The target is a tyrosine specific protein phosphatases domain-containing protein.

Target sequence: MIEIEGNLFVGGELDEQQVRGQPGWFFIHACKEPYHRQALGYAGRAASKDHPEYLIARREGRLILNLVDAADVNYIPADIVDAALLAIHENIGGHRILLHCNQGQSRSPTIGLLYLLKFTDRLRSLDRDAAIDAFRSIYPPYNPARGMAEYARINWDRYCPGA

Starting binder sequence: NLVLQLEDRLFEQMQRFDPNATKEDVAALLSEYNEYLYGPSDEPPSPAAIDALPTPADRQFARLVRENAPELKRAYREDARELRRRRQ

Co-folded model of the target and the binder:
Amino acid sequence: MIEIEGNLFVGGELDEQQVRGQPGWFFIHACKEPYHRQALGYAGRAASKDHPEYLIARREGRLILNLVDAADVNYIPADIVDAALLAIHENIGGHRILLHCNQGQSRSPTIGLLYLLKFTDRLRSLDRDAAIDAFRSIYPPYNPARGMAEYARINWDRYCPGA
Amino acid sequence: NLVLQLEDRLFEQMQRFDPNATKEDVAALLSEYNEYLYGPSDEPPSPAAIDALPTPADRQFARLVRENAPELKRAYREDARELRRRRQ
């Protein structure tokens, strides 16, 4: 895992396995499998879309997101990304935060990029392409699938300060 | 886009296994293999990972993905290279 901002760490499921159960951590599981399935207890492909936690499940010290790394950006809900950014912002003052997905290449680092854009001045003076390049230096494992890459590009202005 | 067109063709195959499956179901299943498709792994879906899938249709689809894995990987890696282009 890599600390991209004070107390904000980005990584994959192996990083979560290494630190799970340690005090002082808040976890953002930016991946449906296995965490959302386990939290809701479903055996099929997904929970019912009527389930109140269909997109987002909250548990003690954890935010659990029904986020799949799909190539089609239409399958990436803005509510999930917005909830992740607010959870980081609300918890970073009292915790180390692990923001992770399965591989630490696509879902979690894209959310980390958008956090730096919205809640810090690290990327403030850069246009979108320059900001993404700066982020590749901050988090070298960044390699988004098509959906997450397009989500960030299409929704950039949503996460800019003063938007 | 080549990847989205490929996913549409895979969706047509999935409908033969499960006529109630949606494009979103196919996209979610494929995304479980993104470490192989986009990432550094050269290991296609393992037989054990396939057996863990929730339905027989999902397992059949995962076997189809495994059987076509080299062609899928080439398409997804080409798409990833195009995504990294900046102003070109």
């Amino acid at each position: 895992m890599i600390e991209i901002e004070g107390n904000l760490f980005v990584g994959g499921e192996l990083d979560e396995q290494q630190v799970r159960g340690q005090p002082g951590w808040f976890f953002i599981h930016a991946c449906k499998e296995p965490y959302h399935r386990q939290a809701l207890g479903y055996a099929g492909r997904a929970a019912s879309k009527d389930h109140p936690e269909y997109l987002i499940a909250r548990r003690e010290g954890r935010l659990i997101l029904n986020l799949v790394d799909a190539a089609d950006v239409n399958y990436i809900p803005a509510d999930i990304v917005d909830a992740a950014l607010l959870a980081i912002h609300e918890n970073i003052g009292g915790h180390r935060i692990l923001l992770h997905c399965n591989q630490g290449q696509s879902r979690s680092p894209t959310i980390g990029l958008l956090y730096l854009l919205k809640f810090t001045d690290r990327l403030r003076s850069l246009d979108r392409d320059a900001a993404i390049d700066a982020f590749r230096s901050i988090y070298p494992p960044y390699n988004p699938a098509r959906g997450m890459a397009e989500y960030a590009r299409i929704n950039w202005d949503r996460y800019c300060p003063g938007a | 886009n080549l990847v989205l067109q490929l996913e549409d063709r895979l969706f047509e195959q999935m409908q033969r296994f499960d006529p109630n499956a949606t494009k979103e179901d196919v996209a979610a299943l494929l995304s479980e293999y993104n470490e192989y498709l986009y990432g550094p792994s050269d290991e296609p879906p393992s037989p054990a990972a396939i057996d863990a899938l929730p339905t027989p249709a999902d397992r059949q689809f995962a076997r189809l993905v495994r059987e076509n894995a080299p062609e899928l990987k080439r398409a997804y890696r080409e798409d990833a290279r195009e995504l990294r282009r900046r102003r070109q």

All structures and effects on binding described here are a structure prediction model's best guesses, and none was measured.

## Candidate 1: positions 7 and 86

Changing E to K at position 7 and R to K at position 86 was predicted to weaken binding greatly. The binder's E7, in helix 1, had only grazed the target's A71, and its loop residue R86 had only grazed D129. The candidate could not be placed reliably on the target, a result those faint contacts did not explain.

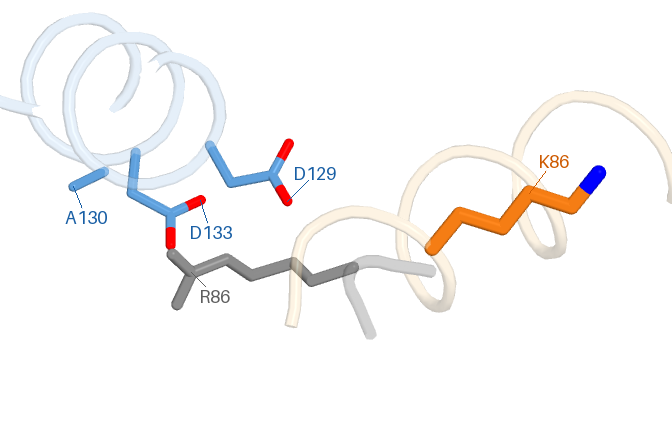
R to K at position 86 near the target's D129, A130 and D133, overlaid on the earlier pose, with the old side chain gray, the new one orange and target residues blue. Each close-up shows one of several predicted models, with close polar atoms joined by dashes; some don't hold up in repeat predictions, and the text doesn't count them.

## Candidate 2: positions 7 and 79

With E to Q at position 7 and D to S at position 79, predicted binding was sharply reduced. No dependable pose emerged. The binder's D79, in helix 4, had formed a salt bridge with the target's R146, which neutral serine cannot do. That loss may have mattered, but position 7 also gave up a negative charge.

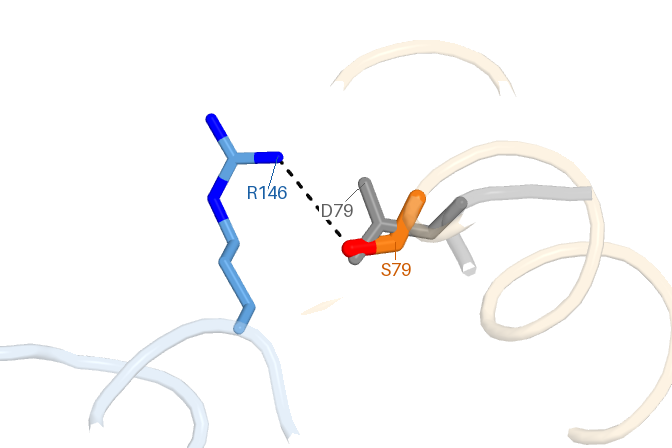
D to S at position 79, beside the target's R146.

## Candidate 3: position 38

Y to F at position 38 was far inferior by the score. In helix 2, the binder's Y38 had rested against the target's A145 and hydrogen bonded through its backbone to N143. Phenylalanine merely brushed N143, and the binder's N34 lost its bond to the target's D69 backbone, although hydrogen bonds formed elsewhere. Since only a hydroxyl was removed, that group probably helped seat the ring.

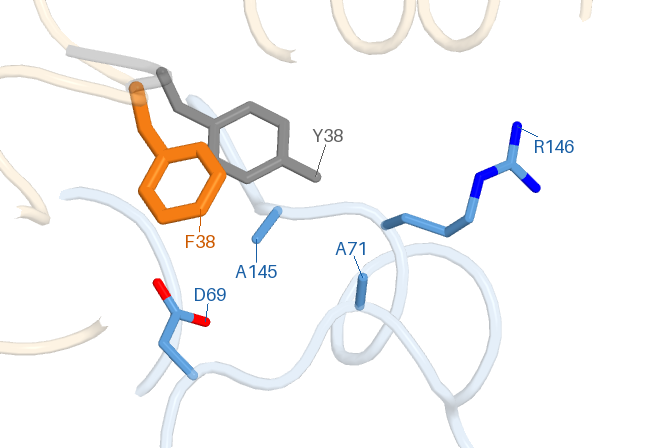
Y to F at position 38, with the target's D69, A71, A145 and R146.

## Candidate 4: positions 4 and 21

Predicted binding fell steeply with L to K at position 4 and A to L at position 21. The binder's L4 had lain against the target's A71 and D72, whereas lysine formed a salt bridge with D72. In a binder loop, L21 pressed against the target's R45, which alanine had hardly reached. However, the binder's D18 lost its salt bridge to R45, and contacts shifted at both ends of the chain. The new contacts apparently did not make up for those lost.

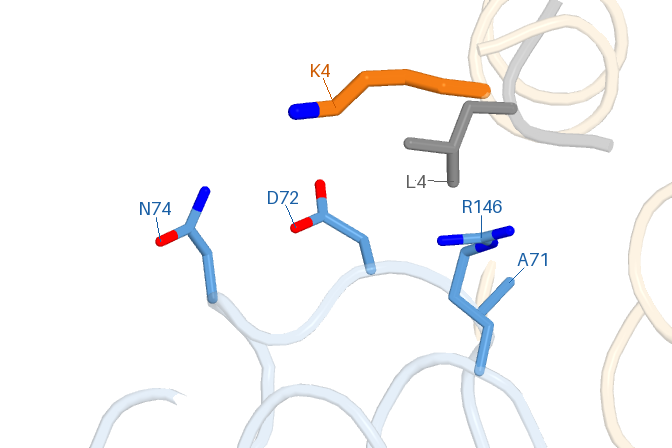
L to K at position 4, with the target's A71, D72, N74 and R146.

## Candidate 5: position 35

E to L at position 35 was predicted to weaken binding. Both side chains, projecting from the binder's helix 2, touched the target's Q103, so the contacts alone did not explain the drop. One possibility is that this polar target loop suited a carboxylate better than a hydrocarbon.

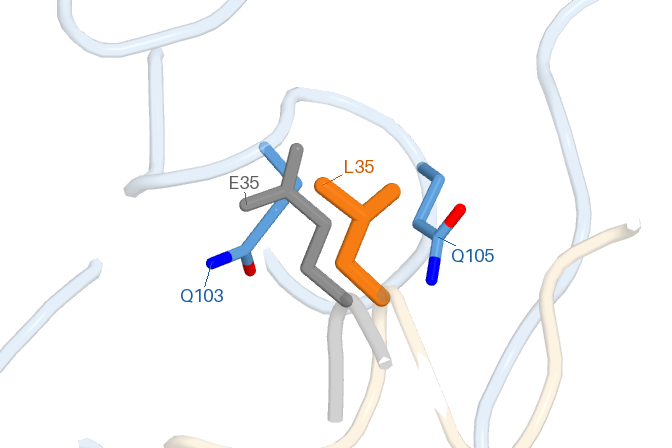
E to L at position 35, near the target's Q103 and Q105.

## Candidate 6: position 31

The mutation S to Y at position 31 greatly reduced predicted binding. The binder's small S31, in helix 2, had sat against the target's D69. With tyrosine there, the model found no convincing arrangement of the complex, suggesting too little room for an aromatic ring.

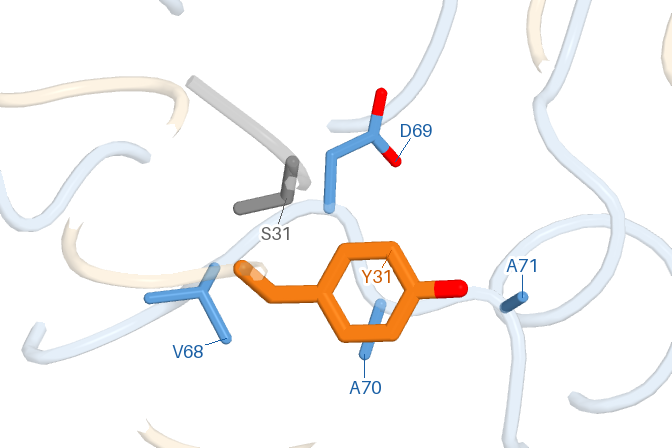
S to Y at position 31, alongside the target's V68, D69, A70 and A71.

## Candidate 7: positions 18 and 32

A candidate combining D to P at position 18 with E to D at position 32 was much inferior by the score. Its placement was uncertain. Proline removed the charge that had paired the binder's loop residue D18 with the target's R45, and it would also restrict the backbone. In helix 2, aspartate retained the negative charge that had sat close to the target's like-charged E33. Either mutation could have been responsible.

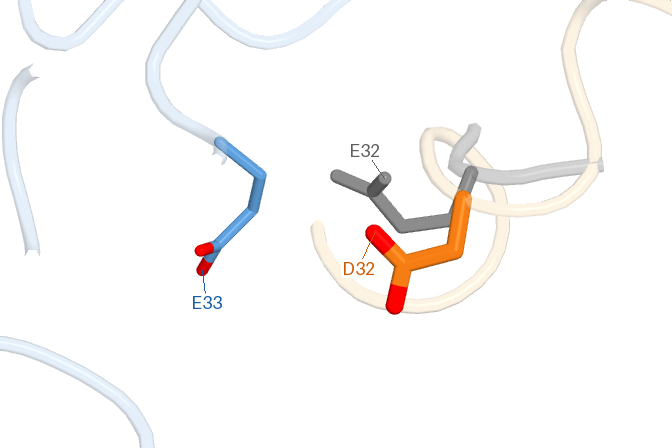
E to D at position 32 near the target's E33, overlaid on the earlier pose.

## Candidate 8: positions 1 and 79

Together, N to D at position 1 and D to E at position 79 were predicted to weaken binding severely. The binder's N1 and D79 had both contacted the target's R146. Although acidic side chains would seem to suit an arginine, no trustworthy pose resulted. Geometry may have mattered as well as charge, but the mutations could not be judged separately.

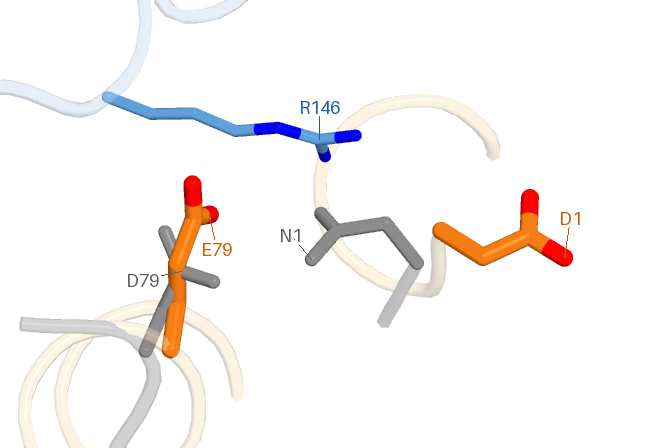
D to E at position 79 and N to D at position 1, around the target's R146.

## Candidate 9: position 28

Predicted binding improved with A to M at position 28. The binder's alanine, in helix 2, had touched the target's V68. Methionine kept that contact and also reached the target's K32. Its long, flexible, nonpolar side chain probably covered surface that alanine had left open. This candidate became the running best, and M28 was carried forward.

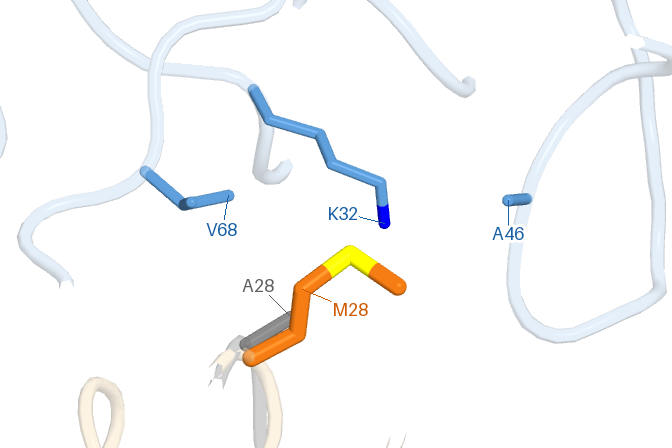
A to M at position 28, with the target's K32, A46 and V68.

## Candidate 10: position 1

N to S at position 1 left predicted binding essentially unchanged. In the running best, the binder's N1 had hydrogen bonded to the target's R146, which serine scarcely touched. Meanwhile, the binder's E82 and R86 gained salt bridges to the target's R146 and E150, respectively. The terminal hydrogen bond therefore seemed dispensable or replaceable. The mutation was not kept.

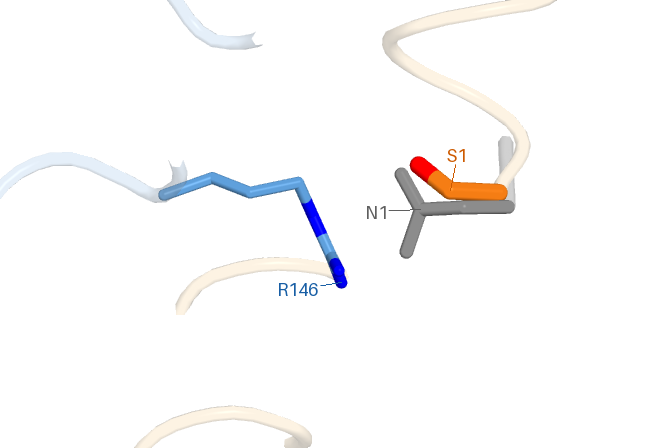
N to S at position 1, beside the target's R146.

## Candidate 11: position 35

Against the running best, E to Y at position 35 was far inferior by the score. Tyrosine lay against the target's E33, whereas glutamate had met Q103. Despite some new contacts, the binder's N34 lost its hydrogen bonds to the target's D69, and its Y38 left A145. As with leucine, removing the carboxylate appeared costly, and the bulky ring may also have displaced helix 2.

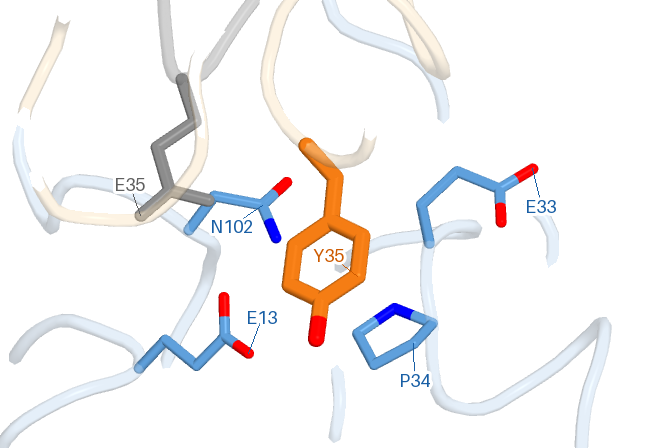
E to Y at position 35 with the target's E13, E33, P34 and N102, the old binder overlaid on the new pose.

## Candidate 12: positions 27 and 79

Introducing A to D at position 27 and D to Y at position 79 reduced predicted binding drastically. The model could not settle on a pose. Aspartate put a charge in helix 2 where the binder's A27 had nestled against the target's Y75, while tyrosine removed the acidic partner of the target's R146. Both were plausible causes.

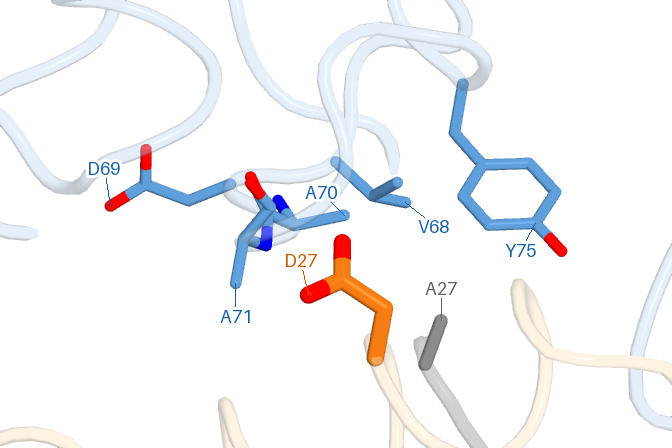
A to D at position 27 near the target's V68, D69, A70, A71 and Y75, overlaid on the earlier pose.

## Candidate 13: positions 7 and 38

E to Q at position 7, paired with Y to W at position 38, was predicted to weaken binding substantially. Like glutamate, the binder's Q7 only skimmed the target's A71. In the running best, Y38 had contacted the target's A145 and hydrogen bonded to the R146 backbone, but tryptophan made no lasting contact. This fitted the earlier hint that tyrosine's hydroxyl mattered, although Q7 may have contributed.

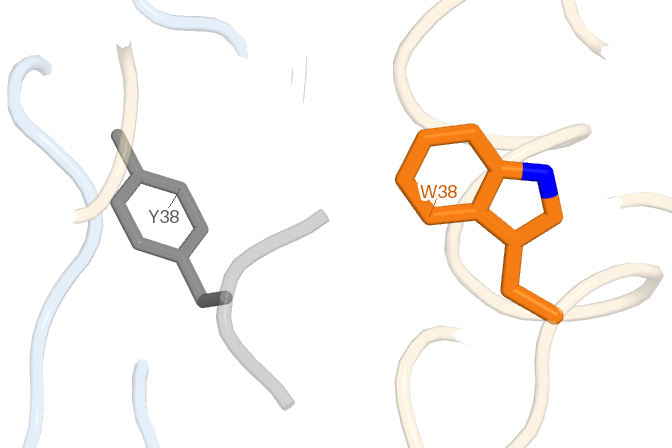
Y to W at position 38, the old binder overlaid on the new pose, with no target residue near enough to draw.

## Candidate 14: positions 21 and 34

The combination of A to I at position 21 and N to A at position 34 was predicted to strengthen binding. Neither side chain at binder position 21 touched the target consistently. In helix 2, A34 rested against the target's D69, giving up asparagine's hydrogen bonds to it. The binder's M28 traded the target's K32 for Y75, and its S31 gained contact with A70, while L4 and D79 lost some packing. Helix 2 may have settled more snugly, but neither mutation could be credited alone. Both were carried forward in the new running best.

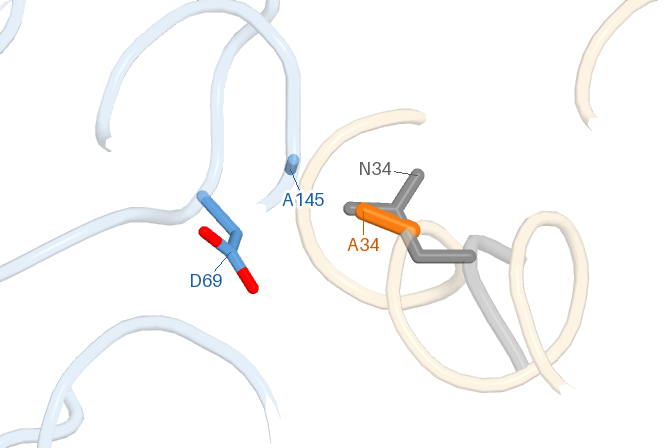
N to A at position 34, with the target's D69 and A145.

## Candidate 15: positions 39 and 83

Predicted binding was greatly reduced by G to K at position 39 and L to E at position 83. The binder's loop residue G39 had been just within reach of the target's Q105, whereas lysine hydrogen bonded to Q103. In helix 4, E83 exchanged leucine's contact with the target's R146 for a salt bridge with R153. However, the binder's E35 lost its hydrogen bonds to the target's G104 and Q105 backbone, which may have outweighed those gains.

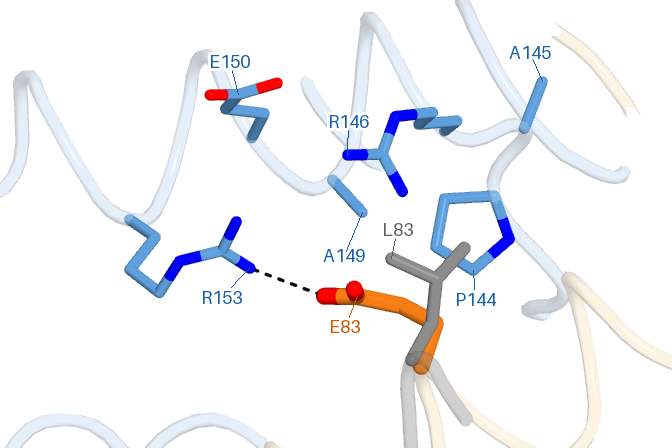
L to E at position 83, with the target's P144, A145, R146, A149, E150 and R153.

## The overall best and the target's preferences

Candidate 14 was the overall best, carrying I21, M28 and A34. Its modelled interface was confident, and it was far superior to the starting design by the score.

Final binder sequence: NLVLQLEDRLFEQMQRFDPNITKEDVAMLLSEYAEYLYGPSDEPPSPAAIDALPTPADRQFARLVRENAPELKRAYREDARELRRRRQ

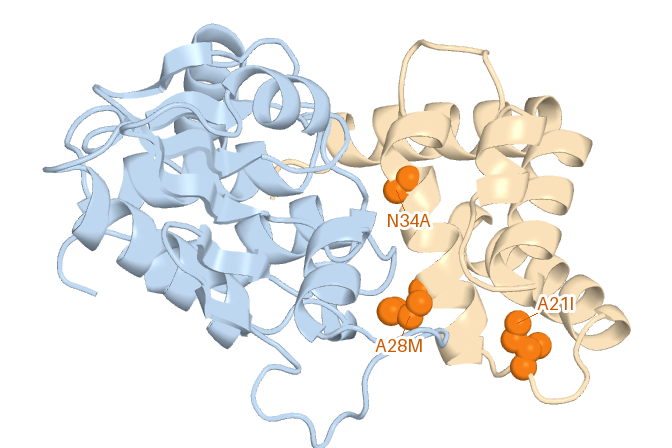
The whole final complex, with the target pale blue, the binder pale orange and side chains that differ from the start as orange spheres.

The predictions favored an interface built around the binder's helix 2. Glutamate was preferred at position 35, where it finally hydrogen bonded to the target's backbone from Q103 to S106 and formed a salt bridge with R107. Tyrosine was preferred at position 38, against the target's A145 and the R146 backbone. Position 28 suited a long nonpolar side chain over the target's V68 and Y75. The binder's A27, S31 and A34 suggested that small side chains fit along the target's V68 to A70 and Y75, though only position 31 was tested alone.

Around this core, the binder's acidic E24, D25 and D79 paired with the target's K49, R45 and R146, respectively, while its nonpolar L4 and L83 lay against A71 and R146. Every candidate that altered D79 fared much worse, although each carried a second mutation.

The predictions argued against bulk at binder position 31, uncharged replacements for E35 and other aromatic rings at position 38. They also favored preserving these central contacts over adding peripheral salt bridges at their expense.